# Mutations in a minibinder for a ribosome-associated heat shock protein

The target is a ribosome-associated heat shock protein from Alphaproteobacteria.

Target sequence: MVAPLDRQRVDKWLWHARVVRTRSAAAALVDGGLVRINSERVEQVSRLVRPGDVLTIALDRNVRILKVAGFAERRGSATLARVLFEDLTPAVVPTPSDPPSAIREEGAGRPTKRERRDIDRLLGRDDFGD

Starting binder sequence: SDIEDAKMLLRDNFEKNKKNIFKWKSKEEAIEQAKLFRKLMERSLEKYEKYVLPNAPEEDKKEFEKLKEEMRRRIEELFEEIRRKFQ

In silico complex, binder last:
Amino acid sequence: MVAPLDRQRVDKWLWHARVVRTRSAAAALVDGGLVRINSERVEQVSRLVRPGDVLTIALDRNVRILKVAGFAERRGSATLARVLFEDLTPAVVPTPSDPPSAIREEGAGRPTKRERRDIDRLLGRDDFGD
Amino acid sequence: SDIEDAKMLLRDNFEKNKKNIFKWKSKEEAIEQAKLFRKLMERSLEKYEKYVLPNAPEEDKKEFEKLKEEMRRRIEELFEEIRRKFQ
Repeated sequence: MVAPLDRQRVDKWLWHARVVRTRSAAAALVDGGLVRINSERVEQVSRLVRPGDVLTIALDRNVRILKVAGFAERRGSATLARVLFEDLTPAVVPTPSDPPSAIREEGAGRPTKRERRDIDRLLGRDDFGD
Repeated sequence: SDIEDAKMLLRDNFEKNKKNIFKWKSKEEAIEQAKLFRKLMERSLEKYEKYVLPNAPEEDKKEFEKLKEEMRRRIEELFEEIRRKFQ
């Protein structure tokens, strides 16, 4: 399996991971000192992140804690974005109006066959049958 | 700091879960969701200890132990509140 990226600018990664909607919003978060990488506050939008880095991101009404899992060459779907990180943010139980599905962590959902193949290629794995 | 963010995040998470739990119509359903919430909170505390605390200042470990005790206490109080509300 080819793994073309082993690091990426934090502003691009935040945008690809869909933490924010635009690249300029990503840059504003970093430039404003709202992002920590492994507990270190960073302000350089070009700072590189690597797999295993833990990002703490202060947003308007919440905080997200994301462990970097991989990188994409482009900003893809929401499903693909969810494989770029492991979400360490606490989960919320369902309400009666939610689907009868199991508990949701942020980004929880079973990928389609196509999305699974894309995910395997991104992560350099054959199968998610761990 | 990471510990101050964790405090805000876990306390907000508690309040959101409590709100969701009280949307259920029966005591049995609410208790079921509260048990689920307790399990999820313990998983969240474990993930934080595993992935975030190792990079944080040593004093944060003591603060996090206090935060764990707070979350567990508030969840036990939630079970009592559910029993009172659905009487």

All structures and binding outcomes described here are computational predictions, and none has been measured.

## 1. Tyr48Trp

Tyr48, in the binder's second helix, rests against Ile65 on a target strand. With tryptophan in its place, the design is predicted to bind worse. The larger ring still meets Ile65, and new contacts appear elsewhere, but binder Asp2 loses its salt bridge to target Arg36 and binder Leu9 leaves target Val63. The extra bulk may unsettle the neighboring helix.

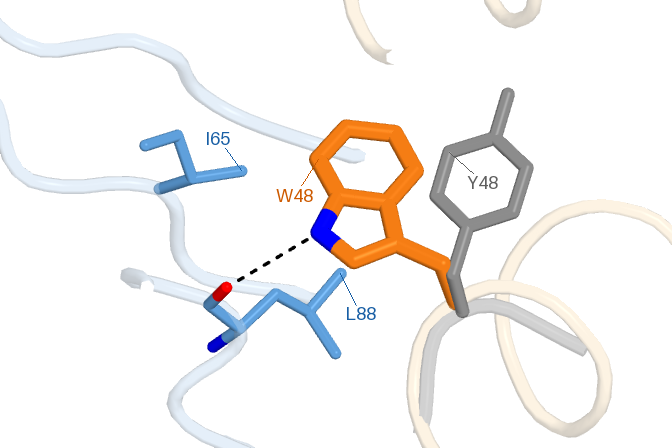
Tyr48Trp near target Ile65 and Leu88, with the parent overlaid on the new pose, the old side chain in gray, the new one in orange and target residues in blue. Each close-up shows one of several predicted models, with close polar atoms joined by dashes; only those that persist from model to model count as bonds in the text.

## 2. Gln33His

Binder Gln33, in the second helix, only grazes Val93 and Pro94 in a long target loop. Histidine leaves predicted binding essentially unchanged. Its ring settles against Pro94, but contacts with target Val92 and Ile103 disappear elsewhere, perhaps offsetting the benefit.

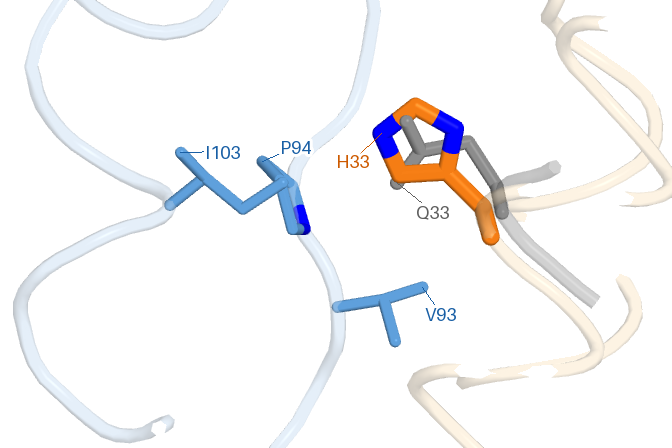
Gln33His near target Val93, Pro94 and Ile103.

## 3. Leu40Ile

Leu40, midway along the binder's second helix, touches target Ala91 and Ile103. The modelled interface deteriorates when it becomes isoleucine. The new residue keeps only Ala91, while binder Leu10 leaves target Pro90 and binder Asn17 loses its hydrogen bond to the Ala91 backbone. In this setting, branching closer to the main chain may alter how the target loop sits.

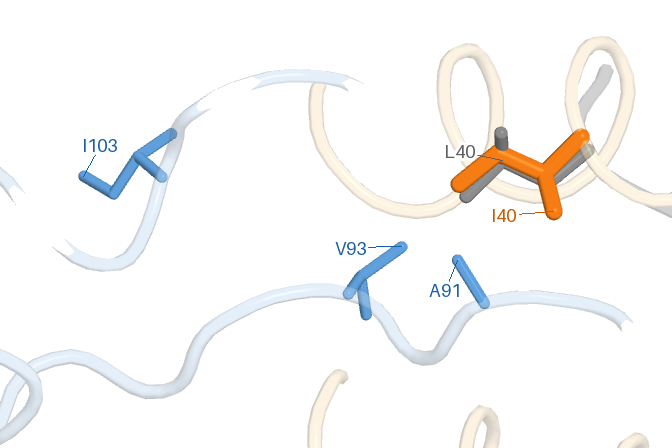
Leu40Ile near target Ala91, Val93 and Ile103.

## 4. Gln33Ser/Tyr51Glu/Asn55Gly

These mutations all lie in the binder's second helix, where Gln33 skims the target loop, Tyr51 lies against target Lys67 and Leu88, and Asn55 touches target Asn38. The combination gives a predicted loss. Glu51 forms a salt bridge with Lys67 and retains Leu88, Ser33 remains marginal, and Gly55 has no lasting contact. Binder Tyr48 also leaves target Ile65. An exposed ion pair may be poor compensation for lost packing and a helix-weakening glycine, although the effects cannot be separated.

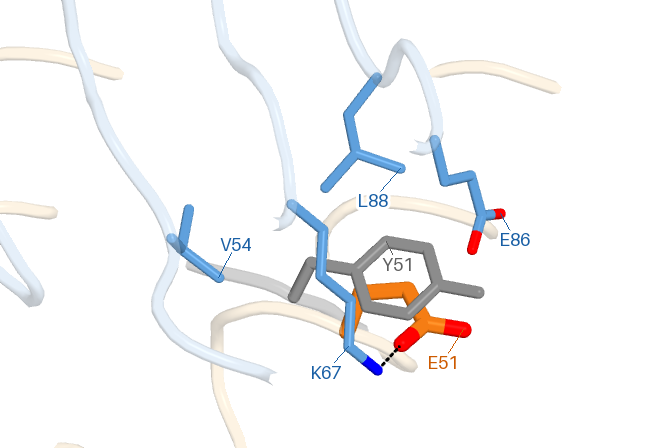
Tyr51Glu near target Val54, Lys67, Glu86 and Leu88.

## 5. Asp5Asn/Asn13Lys/Ala56Glu

In the binder's first helix, Asp5 pairs with target Arg36 and touches Val63, while Asn13 contacts target Pro90 and hydrogen-bonds to the Ala91 backbone. Ala56, in a binder loop, has no stable partner. This design is predicted to bind worse. Asn5 meets target Thr56 and Val63 without the salt bridge, Lys13 keeps Pro90 without the hydrogen bond, and Glu56 just brushes target Ser39. The missing backbone bond is one plausible cost, but no mutation is isolated here.

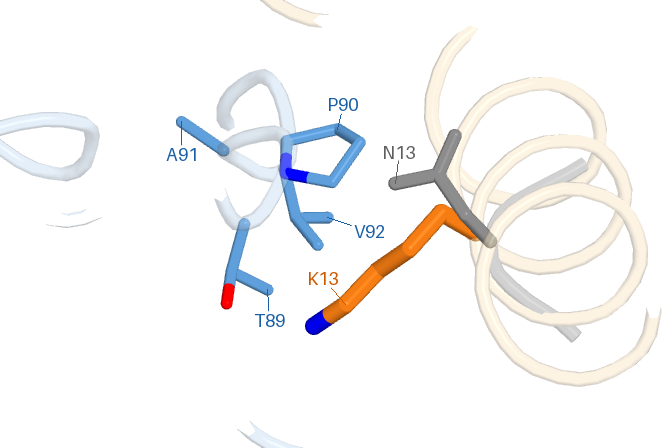
Asn13Lys near target Thr89, Pro90, Ala91 and Val92.

## 6. Asp5Leu

Binder Asp5, with its salt bridge to target Arg36 and contact with Val63, now changes alone. Leucine brings a predicted gain, and this design becomes the parent. Leu5 makes only light contact with target Arg36, Thr56 and Val63, so new packing hardly explains the result. Leucine favors a helix more than aspartate does, and it may be easier to shield from water beside a valine.

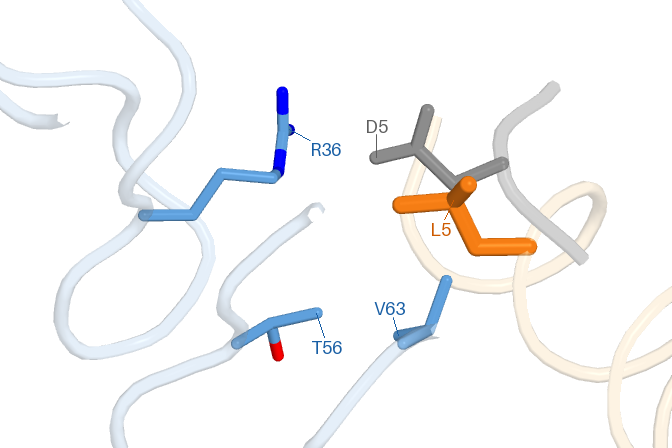
Asp5Leu near target Arg36, Thr56 and Val63.

## 7. Asn17Tyr/Lys23Val/Leu36Phe

Binder Asn17 hydrogen-bonds to the target backbone at Ala91 and Val93 and touches Val92. Farther along the first helix, Lys23 lies against target Thr95 and Pro96, while Leu36 in the second helix meets Val93. Replacing them together causes a large predicted loss, and the complex can no longer be modelled reliably. Tyrosine cannot reproduce the paired donor and acceptor of an asparagine amide, and the added rings might crowd the loop, but the cause remains uncertain.

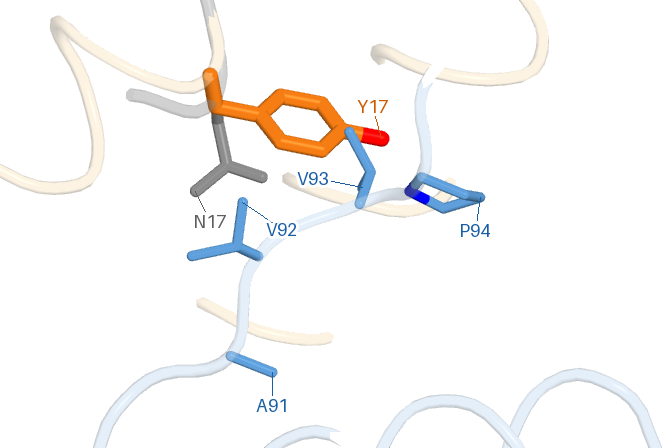
Asn17Tyr overlaid on the parent's pose, near target Ala91, Val92, Val93 and Pro94.

## 8. Leu9Lys

Leu9, in the binder's first helix, sits among target Val63, Ile65 and Pro90. With lysine here, the modelled interface deteriorates sharply. Lys9 hydrogen-bonds to target Asn62 and the Val63 backbone and lies along Val63, Thr89 and Pro90, but gives up Ile65. In this parent, the new bonds may not repay the cost of bringing a charge into nonpolar surroundings.

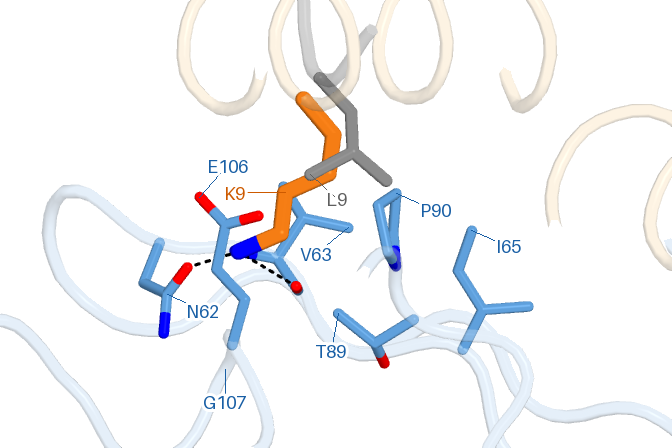
Leu9Lys near target Asn62, Val63, Ile65, Thr89 and Pro90.

## 9. Lys27Glu

Lys27, near the start of the binder's second helix, makes no persistent contact with the target. Reversing its charge has little predicted effect, and the parent is retained. Glu27 is equally uninvolved, as expected for a position away from the interface.

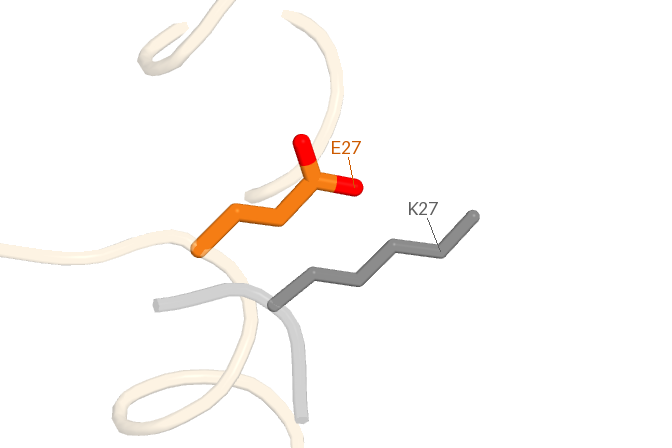
Lys27Glu, with no target residue near enough to be shown.

## 10. Phe37His

Phe37, in the binder's second helix, is only just in reach of target Val93. Histidine produces a large predicted loss. It too only grazes Val93, yet binder Asp2 leaves target Ser39, and binder Lys16 loses a salt bridge to target Glu106. Local contacts do not explain this, though the phenylalanine may support the binder's fold in a way that a smaller, polar ring cannot.

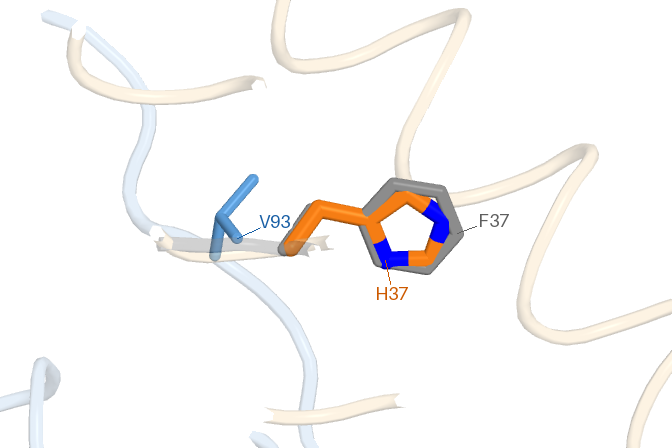
Phe37His near target Val93, with the parent overlaid on the new pose.

## 11. Asn20Ala

Asn20, in the binder's first helix, hydrogen-bonds to the backbone of target Val93 and touches Thr95. The alanine design is predicted to bind about as well as the parent, which stays. Ala20 only skims the loop, but binder Ile21 now meets target Val93 and binder Trp24 settles against Pro94. This packing may make up for the missing bond.

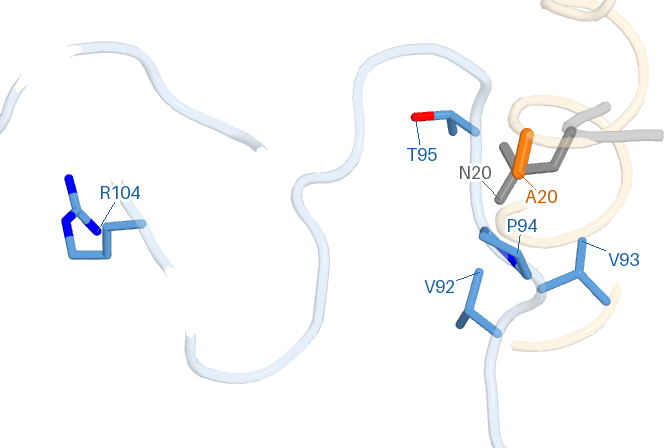
Asn20Ala near target Val92, Val93, Pro94 and Thr95.

## 12. Asp2Glu/Leu9Phe/Leu10Val

At the start of the binder's first helix, Asp2 forms a salt bridge with target Arg36 and a hydrogen bond with Ser39. Binder Leu9 contacts target Val63, Ile65 and Pro90, and Leu10 also touches Pro90. The mutated design is predicted to bind much worse. The binder shifts position, Glu2 and Val10 have no lasting partners, and Phe9 retains only Ile65. Each mutation conserves charge or hydrophobicity, so their combined changes in size and shape are the likely problem.

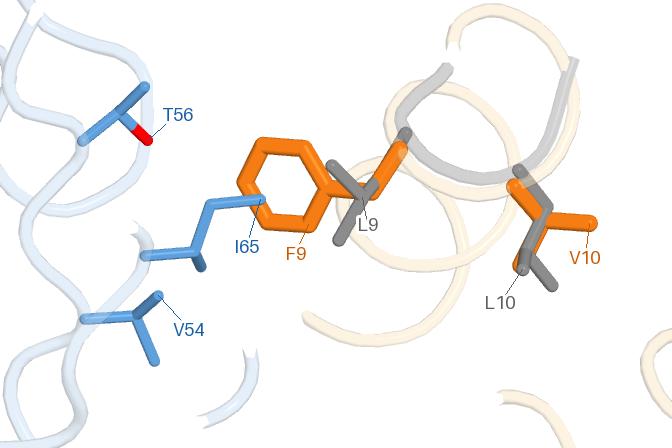
Leu9Phe and Leu10Val near target Val54, Thr56 and Ile65, with the parent overlaid on the new pose.

## 13. Trp24Val

Trp24, in the loop following the binder's first helix, hydrogen-bonds to the backbone of target Pro94 and covers Thr95 and Pro96. Valine causes a steep predicted loss. It reaches only Pro96, which binder Lys23 now leaves. The indole's broad face and hydrogen-bond donor probably suit this proline-rich stretch, and valine supplies neither.

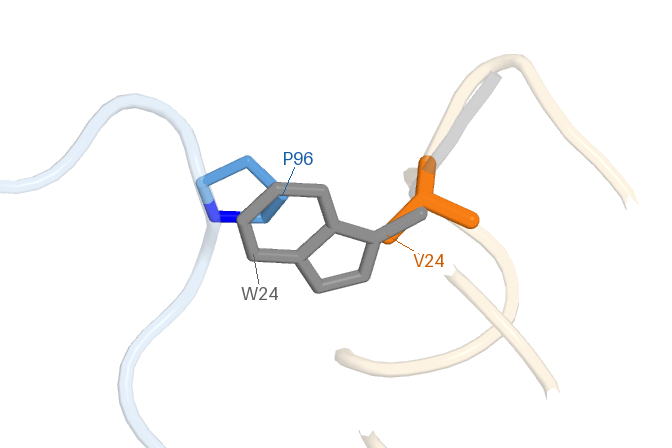
Trp24Val near target Pro96, with the parent overlaid on the new pose.

## 14. Asn20Tyr/Lys23Ile/Tyr51Val

Binder Asn20 and Lys23 line the target loop between Val93 and Pro96, while binder Tyr51 rests on target Lys67 and Leu88. Changing them together gives a large predicted loss, with no dependable arrangement of the complex. Since position 20 tolerates alanine, losing the asparagine is unlikely to be the whole explanation. Crowding by tyrosine, or shorter reach at positions 23 and 51, could contribute.

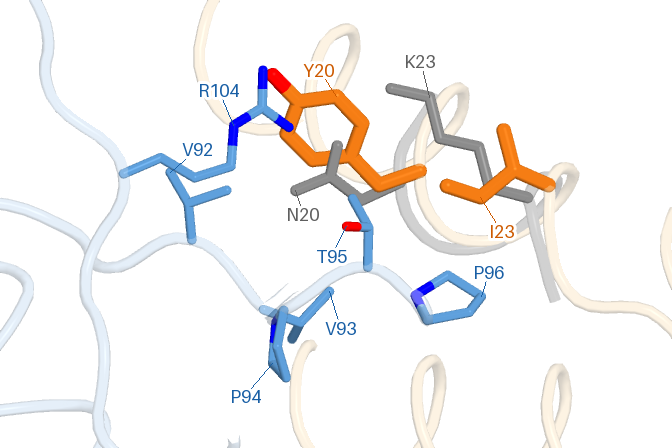
Asn20Tyr and Lys23Ile overlaid on the parent's pose, near target Val92, Val93, Pro94, Thr95 and Pro96.

## 15. Leu10Tyr

Leu10, in the binder's first helix, touches target Pro90. The modelled interface improves with tyrosine, making this design the parent. Tyr10 keeps the contact, and binder Asn13 gains a hydrogen bond to the Pro90 backbone. Aromatic rings often pair well with proline, and this one may help seat the loop against the helix.

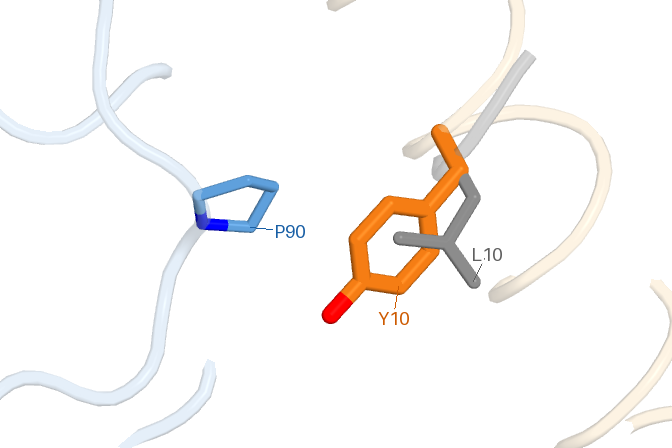
Leu10Tyr beside target Pro90.

## 16. Asn20Ala

In the Tyr10 parent, binder Asn20 still bonds to the backbone of target Val93 and touches Thr95. Alanine again makes little predicted difference and is not carried forward. The binder shifts, and Ala20 only brushes the loop from Val92 to Thr95. This hydrogen bond appears dispensable in both settings.

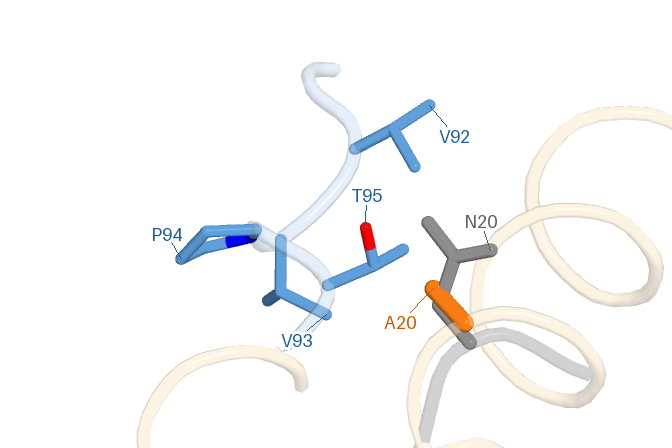
Asn20Ala near target Val92, Val93, Pro94 and Thr95.

## 17. Ala56Ser

Ala56, in the loop after the binder's second helix, lightly touches target Ser39. Predicted binding stays level with serine, so the parent remains. Ser56 forms a hydrogen bond to Ser39, but at the interface's edge such a bond may merely replace one with water.

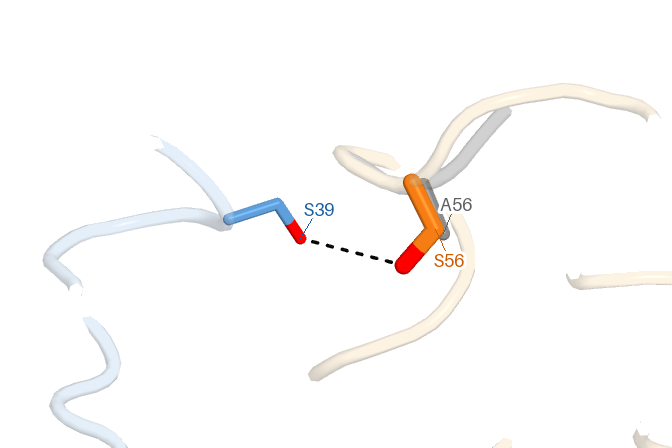
Ala56Ser beside target Ser39.

## 18. Val52Ala

Val52, in the binder's second helix, has glancing contacts with target Ser39, Val54, Ile65 and Leu88. Shortening it gives a predicted loss. Ala52 still grazes Ser39 and Val54 but no longer reaches Ile65 or Leu88. Valine probably fills useful space on this hydrophobic patch even without tight contacts.

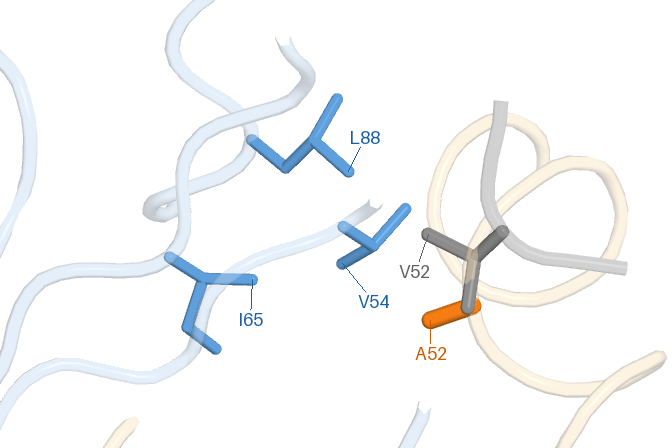
Val52Ala near target Val54, Ile65 and Leu88.

## 19. Leu9Lys/Lys27Glu/Leu40Ile

In the current parent, binder Leu9 contacts target Val63, Ile65 and Pro90, Lys27 has no partner, and Leu40 touches target Ile103. The combined design is predicted to bind better and becomes the parent. Lys9 hydrogen-bonds to target Asn62 and the Val63 backbone and lies against Val63 and Thr89. Ile40 meets target Pro90 and Ala91, while Glu27 remains uninvolved. Elsewhere, binder Leu5 gains target Ala58, binder Gln33 gains Pro94, and binder Asp2 bonds to the Ser39 backbone, although binder Asn55 loses a hydrogen bond to target Asn38.

In earlier parents, Leu9Lys and Leu40Ile each gave a predicted loss alone, and Lys27Glu was neutral. Ile40 may now supply packing at Pro90 that Lys9 relinquishes, with Tyr10 steadying the loop, but no single mutation can be credited.

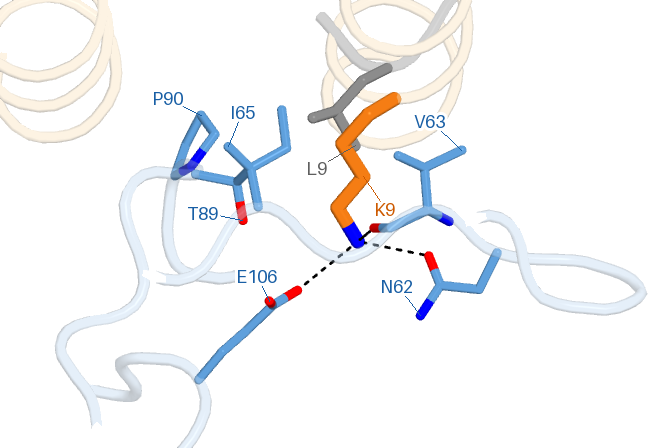
Leu9Lys near target Asn62, Val63, Ile65, Thr89 and Pro90.

## The resulting design

The best design overall is design 19, which carries Asp5Leu/Leu9Lys/Leu10Tyr/Lys27Glu/Leu40Ile. It shows a large predicted gain over the starting binder, and its interface is modelled with confidence.

Final binder sequence: SDIELAKMKYRDNFEKNKKNIFKWKSEEEAIEQAKLFRKIMERSLEKYEKYVLPNAPEEDKKEFEKLKEEMRRRIEELFEEIRRKFQ

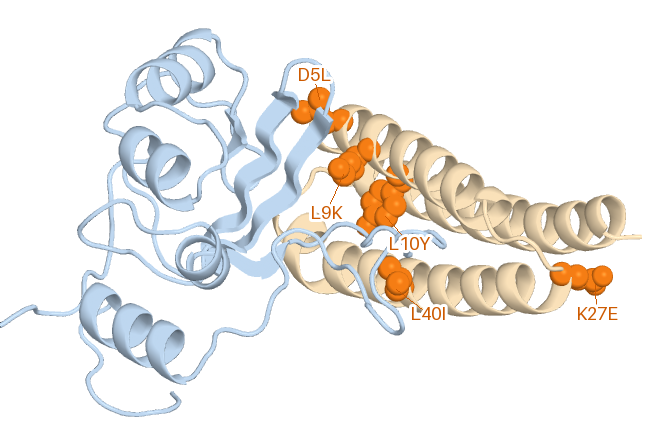
The final complex, with the target in pale blue, the binder in pale orange and side chains that differ from the start as orange spheres.

## What the predictions favor

Along the target loop from Leu88 to Pro96, the predictions favor a binder that covers the prolines and bonds to the exposed backbone. Aromatic residues suit binder positions 10 and 24, with tyrosine against Pro90 and tryptophan against Pro94 to Pro96. Binder Asn13 and Asn17 supply backbone hydrogen bonds, and Lys23 adds packing. These are prudent to keep, although they were changed only in combinations. Position 20 accepts either asparagine or alanine.

On the target's strands, the preference is for nonpolar side chains of fitting size: binder Leu5 by Thr56, Ala58 and Val63, Tyr48 on Ile65, Val52 near Val54, and Tyr51 on Lys67 and the adjoining Leu88. At the rim, binder Asp2 pairs with target Arg36 and Ser39, and in the final model binder Arg43 and Lys47 form salt bridges with target Glu105 and Glu86. Lysine at binder position 9 and isoleucine at 40 are favored only together, in the design that also carries Leu5, Tyr10 and Glu27.

The predictions discourage shrinking binder Trp24 or Val52, enlarging Tyr48 to tryptophan, or replacing Phe37 with histidine. They offer little reward for the charge reversal at position 27 alone or an extra hydrogen bond at 56, and they favor judging each mutation together with its neighbors.